The target is a BON domain-containing protein from an Armatimonadota bacterium, and the sequence may cover just one domain of it.

Target sequence: MVDVATEAMIHARLAENPRLDAEEIEASVYGPRVVLRGRVRTQREREEAEAAVRQMRGVEQVDNRLVVTGEPI

Starting minibinder: MRFLRDEERLKRRAVELAKRRMDELEEVAREHLGDEGVRRLRKMKRIFLRKLRNINDEDAKEKVKQILIAFKIFAIILRERRRRRERRRRQ

The predicted pose of the binder on its target:
């Protein structure tokens, strides 16, 4: 079941991190599973987005489909 | 029966009010955001409008409220980041 309110709060949580462009990340919530799609600049940002979501109550799985489009490492 | 129509009307009304409120927040925020900030806020508004359309009937009023809170938080964060940048430039 999709929980759009939780999805919106995920965006707010991501926005608290100034390294993340929260508007470039879309979260879809399916019960305890969250799917992240969109673009980030670095692998660190990809990992930080996932970590922030994993800390939220009720999240058991994060399917991180973010694409790294920024500087190479 | 009419209970299905009443629930649909309540949800539709709540969504319509939420859309109006987000537009108002964007207008007020425009005074405090630069062009990049406005573009980012508009992107987030599009995302949240999609979420509003996907609200199921269960607890719709509370879910609309939570989406509005999240949008307001995002706008506040953008404004605070701009204010910090402006203070650093004045130093």
């Amino acid at each position: 079941m999709v929980d759009v309110a939780t999805e919106a709060m995920i965006h707010a949580r991501l926005a608290e991190n100034p390294r993340l462009d929260a508007e470039e990340i879309e979260a879809s919530v399916y019960g305890p599973r969250v799917v992240l799609r969109g673009r980030v600049r670095t692998q660190r940002e990809r990992e930080e987005a996932e970590a922030a979501v994993r800390q939220m109550r009720g999240v058991e799985q994060v399917d991180n489909r973010l694409v790294v489009t920024g500087e190479p490492i | 029966m009419r209970f299905l129509r009443d629930e649909e009307r309540l949800k539709r009304r709540a969504v319509e009010l939420a859309k109006r409120r987000m537009d108002e927040l964007e207008e007020v925020a425009r005074e405090h955001l630069g062009d990049e900030g406005v573009r980012r806020l508009r992107k987030m508004k599009r995302i949240f409008l999609r979420k509003l359309r996907n609200i199921n009937d269960e607890d719709a009023k509370e879910k609309v409220k939570q989406i509005l809170i999240a949008f307001k938080i995002f706008a506040i964060i953008l404004r605070e980041r701009r204010r910090r940048r402006e203070r650093r430039r004045r130093q």

Every structure and outcome below was computed, and none has been confirmed by experiment.

Round 1 was Lys43→Glu/Lys51→Ala, and its predicted binding outlook was strongly negative. In the parent, the binder's Lys43 formed a salt bridge with the target's Glu24. Lys51 lay along the target's Val4, Glu7 and Ala8, pairing with Glu7 and hydrogen bonding to the backbone of Ala27. The variant had no reliable binding pose. Glutamate would put a negative charge beside acidic residues, and alanine cannot reach Lys51's partners, so either mutation could have been responsible. The starting design remained the parent.

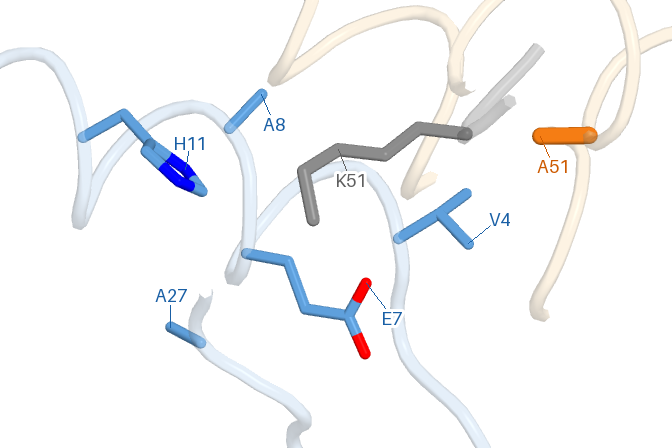
Lys51→Ala overlaid on the parent's pose near target Val4, Glu7, Ala8, His11 and Ala27, with the old side chain gray, the new one orange and the target's residues blue. These views use one predicted model apiece and draw its polar contacts as dashes; the text follows the consensus of the predictions, so the two can differ.

Under Asn54→Lys, in round 2, the predicted interface became stronger. Asn54, on the binder's second helix, had only grazed the target's Val4, and the lysine made no consistent contact, so the contacts did not explain the gain. Extra positive charge may simply have suited an acidic surface. Lys54 was carried forward.

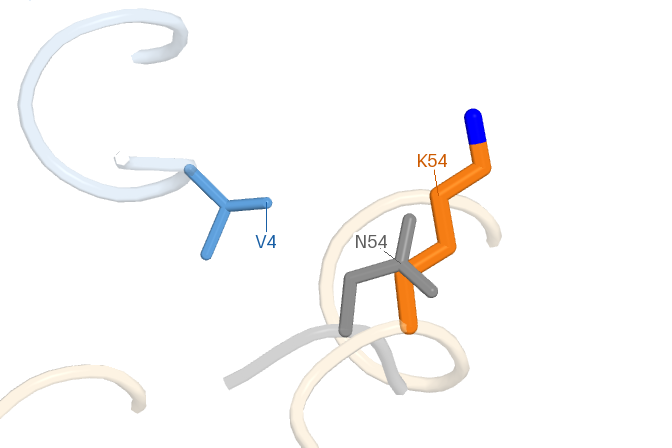
Asn54→Lys beside the target's Val4.

Given Ile47→Leu/Phe74→Tyr, round 3's expected binding was diminished. Leu47 rested against the target's Glu23, as isoleucine had. Tyr74, on the binder's third helix, kept the phenylalanine's contact with target Ala15 and added a hydrogen bond to Glu23. A new hydrogen bond is not automatically a gain, because both partners must give up water to form it. That cost or leucine's different branching might have mattered, and neither mutation was kept.

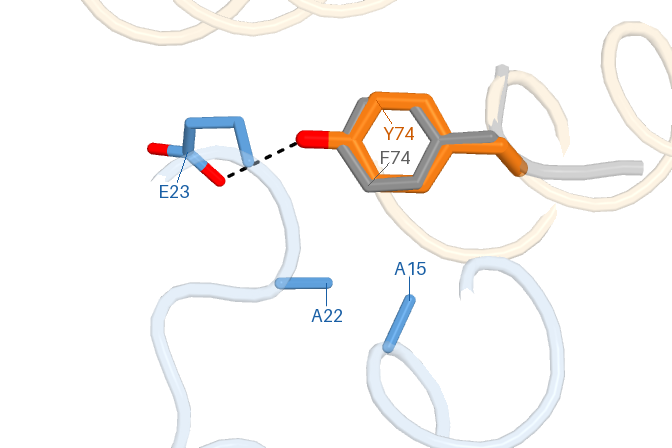
Phe74→Tyr with the target's Ala15, Ala22 and Glu23.

Computationally, the round 4 binder carrying Arg81→His bound more favorably than the parent. Arg81, on the third helix, had hydrogen bonded to the backbone of target Ala15 and touched Pro18. Histidine settled against Glu16 and Pro18, while elsewhere the binder's Arg50 lost its salt bridge to target Glu26. A compact ring may have fitted the spot where the target's helix turns into a loop better than a long, flexible arginine did. His81 joined the parent.

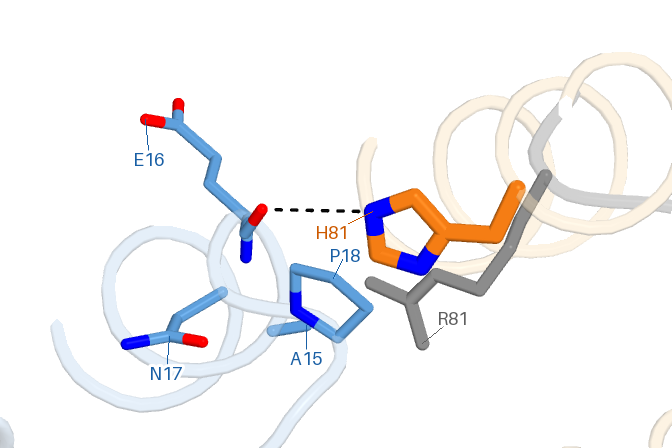
Arg81→His alongside target Ala15, Glu16, Asn17 and Pro18.

With Arg40→Tyr/His81→Ile in round 5, the modelled complex was less stable. The binder's Arg40 had made a salt bridge with target Glu23 and a hydrogen bond to the backbone of Leu20. Tyrosine made neither, lying instead against Ala15, Ala22 and Glu23, and Ile81 touched Glu16 but no longer Pro18.

The binder also shifted. Its Arg39 took over the pairing with Glu23, its Lys43 traded the Glu24 salt bridge for a hydrogen bond to the Ala22 backbone, and its Met44 left Ala22 and Glu23. The new contacts apparently did not repay the lost ones, and the parent stayed as it was.

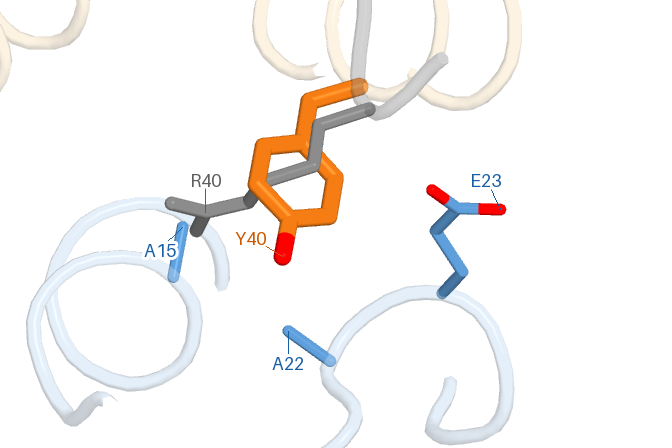
Arg40→Tyr near target Ala15, Ala22 and Glu23, with the parent overlaid on the new pose.

Round 6's Gln66→Leu variant was predicted to bind far less avidly than the parent. Gln66, on the third helix, had rested against the target's Ala5, and with leucine there was no dependable placement on the target. That modest contact did not explain so large an effect. The position may be partly exposed to water and better served by a polar amide than by a branched hydrocarbon. Gln66 stayed.

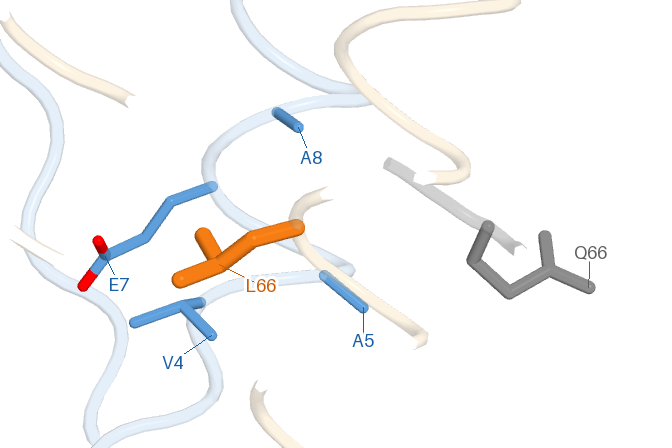
Gln66→Leu overlaid on the parent's pose near target Val4, Ala5, Glu7 and Ala8.

For Phe48→Ala, in round 7, the computed binding outlook was very poor. The binder's Phe48 had extended from the second helix onto the target's Ala8 and His11, and without the ring no convincing complex emerged. A small residue such as Ala8 leaves room on a helix face for a large side chain from the partner, and a methyl group presumably left that room empty. Because this mutation came alone, it was direct evidence that the prediction depended on Phe48, which was retained.

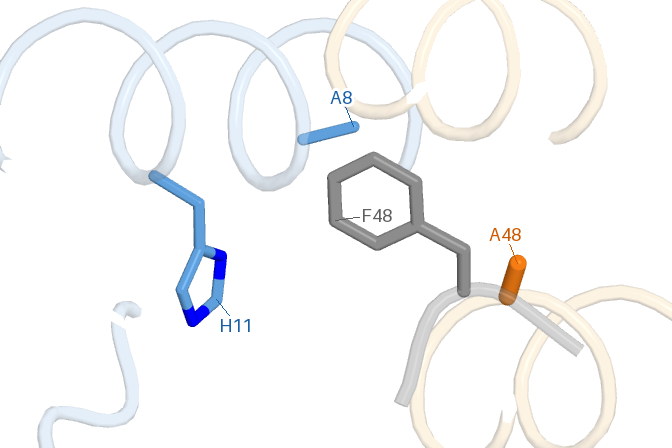
Phe48→Ala overlaid on the parent's pose beside target Ala8 and His11.

Under round 8's Lys43→Arg/Phe48→Asn, the predicted interface became much weaker. The binder's Lys43 had lain against target Glu23 and Glu24, pairing with the latter, and Phe48 had covered Ala8 and His11. No trustworthy pose remained. Arginine preserved the charge, whereas asparagine replaced a large nonpolar ring with a small polar group. After round 7, position 48 was the likelier cause, though arginine could not be cleared. Both were dropped.

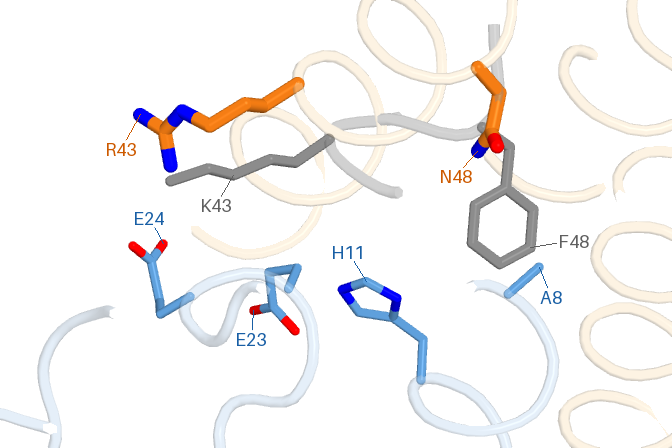
Lys43→Arg/Phe48→Asn overlaid on the parent's pose with target Ala8, His11, Glu23 and Glu24.

Given Lys43→Leu/Ile77→Trp in round 9, expected binding was sharply diminished. Leucine removed the charge that had paired the binder's position 43 with target Glu24. On the third helix, Ile77 had fitted against target Ala15 and Glu16, where tryptophan may have been too bulky. The variant found no well-defined position on the target, so the two explanations could not be separated, and the parent was unchanged.

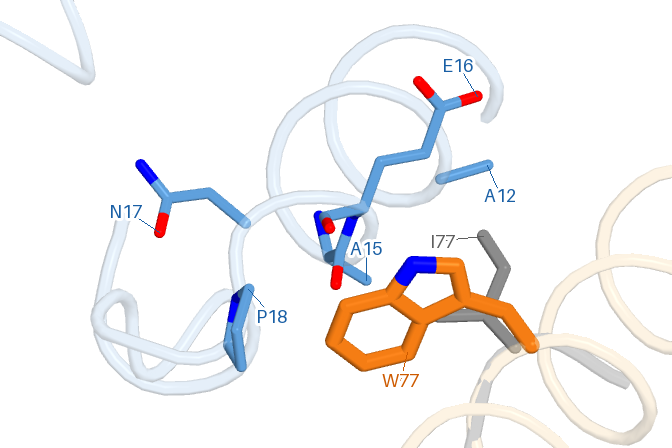
Ile77→Trp overlaid on the parent's pose near target Ala12, Ala15, Glu16, Asn17 and Pro18.

In round 10, the binder carrying Arg40→Asn/His81→Asn compared very unfavorably with the parent in the calculation, which gave no credible docked structure. Asparagine is short and neutral, so at binder position 40 it could not reproduce the salt bridge to target Glu23, and at 81 it offered less surface for Glu16 and Pro18. It is also a fairly poor helix former, and both sites were helical. Any of these could have contributed, and the pair was discarded.

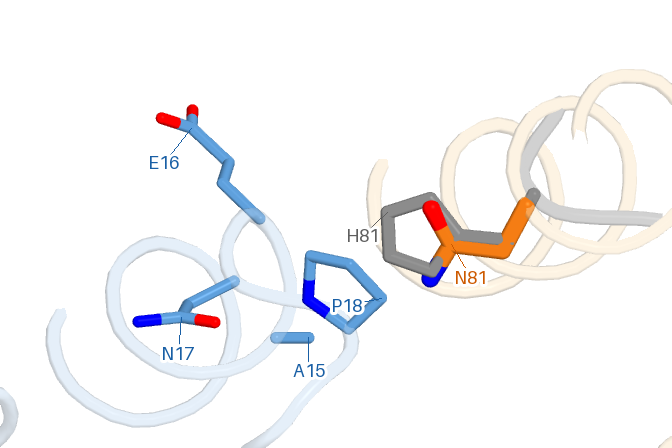
His81→Asn overlaid on the parent's pose with target Ala15, Glu16, Asn17 and Pro18.

Once the binder acquired Lys63→Gln/Phe74→Ile in round 11, the predicted complex was more stable. Position 63 moved its contact from the target's Ala5 to Val2. Where Phe74 had touched Ala15, isoleucine nestled against His11, Ala12 and Ala15, and elsewhere the binder's Lys54 gained a salt bridge to target Glu7. A branched aliphatic side chain may have matched this alanine-rich helix face better than a flat ring, but neither mutation was tested alone, so the credit belonged to the pair. Both were carried forward.

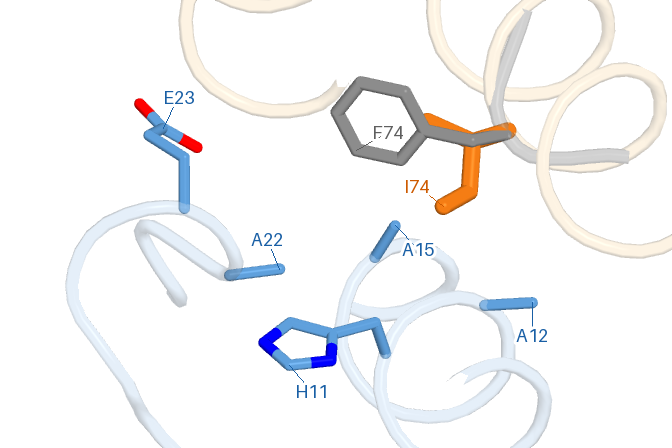
Phe74→Ile among target His11, Ala12, Ala15, Ala22 and Glu23.

The Ile47→Leu/Phe48→Gln variant of round 12 was expected to bind much less avidly than the parent. The binder's Ile47 had leaned on target Glu23 and Phe48 on Ala8 and His11, but the variant's placement was too uncertain to read contacts from. Glutamine, like alanine and asparagine before it, probably could not replace the ring's broad nonpolar surface. Leu47 had also appeared in the weaker round 3 design and may have added to the loss. Neither was adopted.

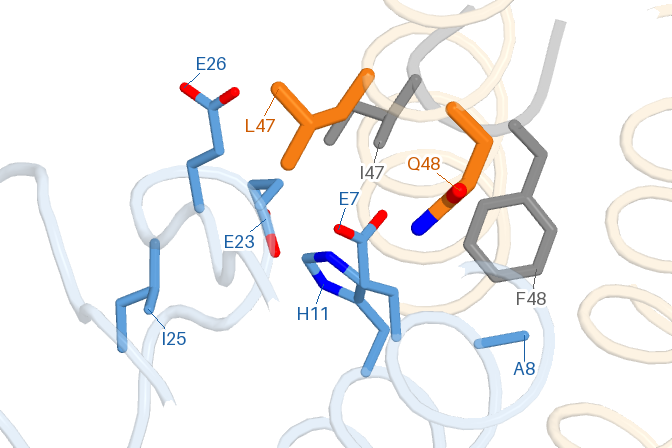
Ile47→Leu/Phe48→Gln with target Glu7, Ala8, His11, Glu23, Ile25 and Glu26.

Round 13, Met44→Lys/Lys51→His, had a decidedly negative predicted binding outlook. The binder's Met44 had sat among target His11, Ala22 and Glu23, where lysine would bring a charge into a site that had held a nonpolar chain. Histidine at 51, shorter and mostly neutral, was unlikely to maintain the salt bridge to target Glu7. With no reliable pose to inspect, both remained suspects, and the parent stood.

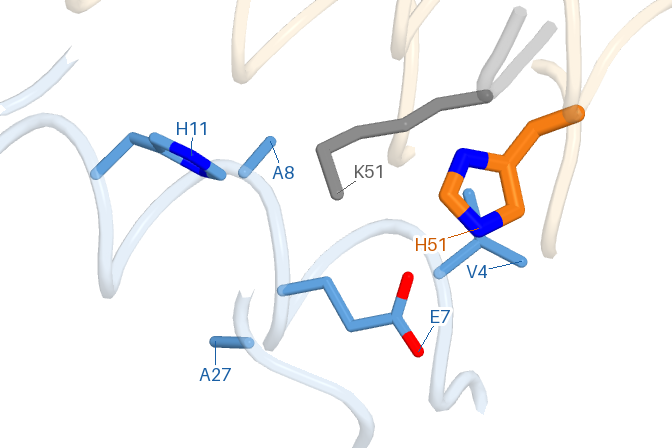
Lys51→His overlaid on the parent's pose near target Val4, Glu7, Ala8, His11 and Ala27.

Under Lys51→Tyr, in round 14, the modelled interface became weaker. Tyrosine kept the lysine's contacts with target Val4, Glu7 and Ala8, and it also reached His11 and hydrogen bonded to it. What it gave up was the salt bridge to Glu7. This single mutation suggested that the charge was worth more than the extra contact, a reading consistent with the alanine and histidine variants. Lys51 was retained.

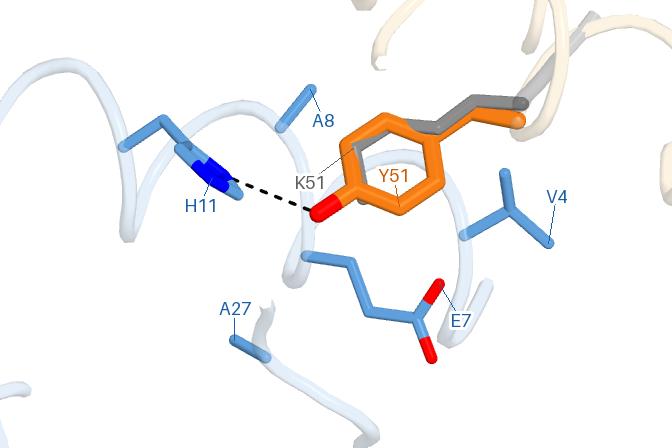
Lys51→Tyr with target Val4, Glu7, Ala8, His11 and Ala27.

Given Arg40→Lys/Ile73→Arg, round 15's expected binding was improved. Lys40 still lay against the target's Glu23, but its salt bridge went to Asp21, and the hydrogen bond to the Leu20 backbone disappeared. Ile73 had rested on target Ala12, which the arginine only brushed. Elsewhere the binder's Arg50 regained its salt bridge to Glu26 and Lys51 hydrogen bonded to the Ala27 backbone, while the contacts of Lys51 with Ala8 and of binder Ala70 with target Met9 were lost.

Unlike tyrosine and asparagine, lysine kept position 40 positive, and Arg73 added another positive charge near an acidic target. That may have helped, although the individual contributions were unresolved. Both mutations entered the parent.

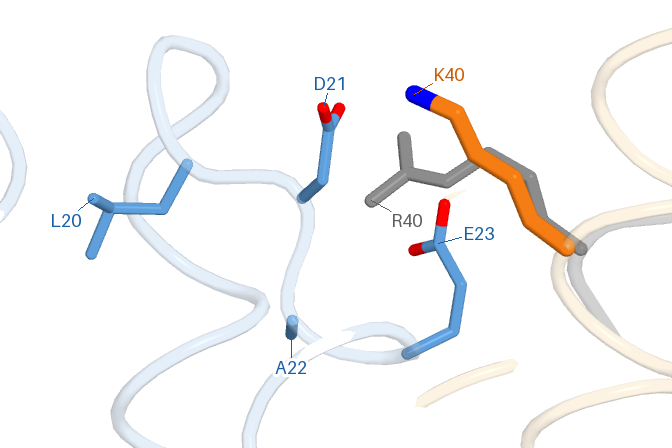
Arg40→Lys beside target Leu20, Asp21, Ala22 and Glu23.

Computationally, the binder carrying Asp6→Arg in round 16 bound comparably to the parent. Position 6, on the binder's first helix, made no lasting contact with the target as either residue. Small gains elsewhere, with binder Arg73 on target Ala12 and His81 on Glu16, made no clear difference. Positive charge away from the interface seemed to offer little, and the mutation was not kept.

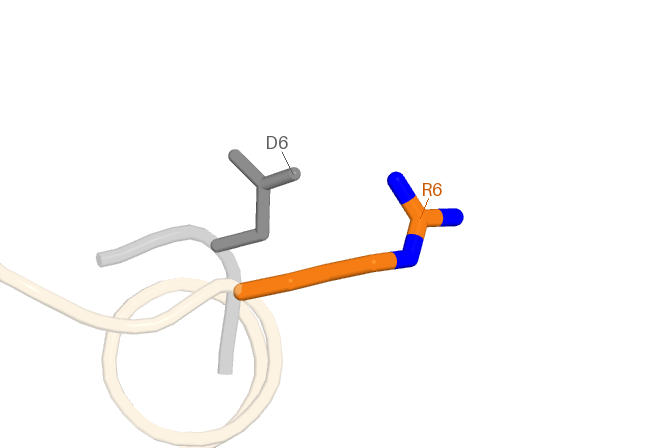
Asp6→Arg on the binder, with no target residue close enough to be drawn.

The best design overall was the one from round 15, carrying Arg40→Lys/Asn54→Lys/Lys63→Gln/Ile73→Arg/Phe74→Ile/Arg81→His. It was predicted to bind far better than the starting design, with a confidently modelled interface.

Final sequence: MRFLRDEERLKRRAVELAKRRMDELEEVAREHLGDEGVRKLRKMKRIFLRKLRKINDEDAKEQVKQILIAFKRIAIILREHRRRRERRRRQ

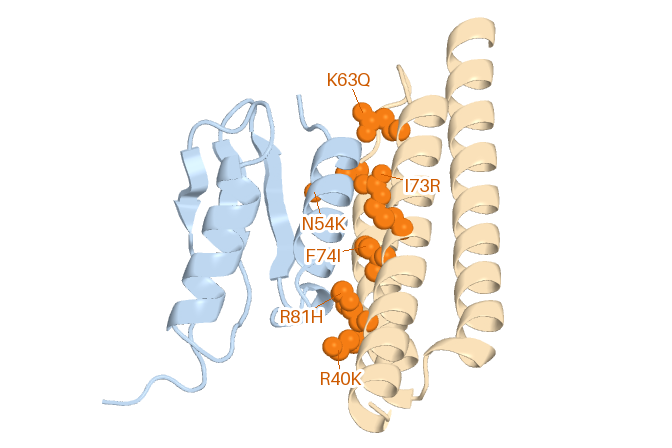
The whole final complex, with the target pale blue, the binder pale orange and the side chains that differ from the start as orange spheres.

For this target, the predictions favored a nonpolar core on the binder's second and third helices, covering the target helix from Val4 to Ala15. The best-supported requirement was a large hydrophobic side chain, here Phe48, over target Ala8 and His11. Around it, the favored design had Met44, Ile47, Ile55, Ile67, Ala70, Ile74 and Ile77. At the edges, the predictions preferred the binder's polar Gln66 beside target Ala5 and its compact His81 beside Pro18, with Gln63 hydrogen bonding to the Ala5 backbone.

They also favored long, positive side chains facing the target's acids: binder Lys40 at Asp21, Lys43 at Glu24, Arg50 at Glu26, and Lys51 and Lys54 at Glu7. The clearest things to avoid were a small or polar residue at 48, leucine at 66 and loss of the charge at 51. Removing the charge at 40 or 43, putting one at 44 and enlarging 77 also looked unfavorable, though those were only seen alongside other mutations.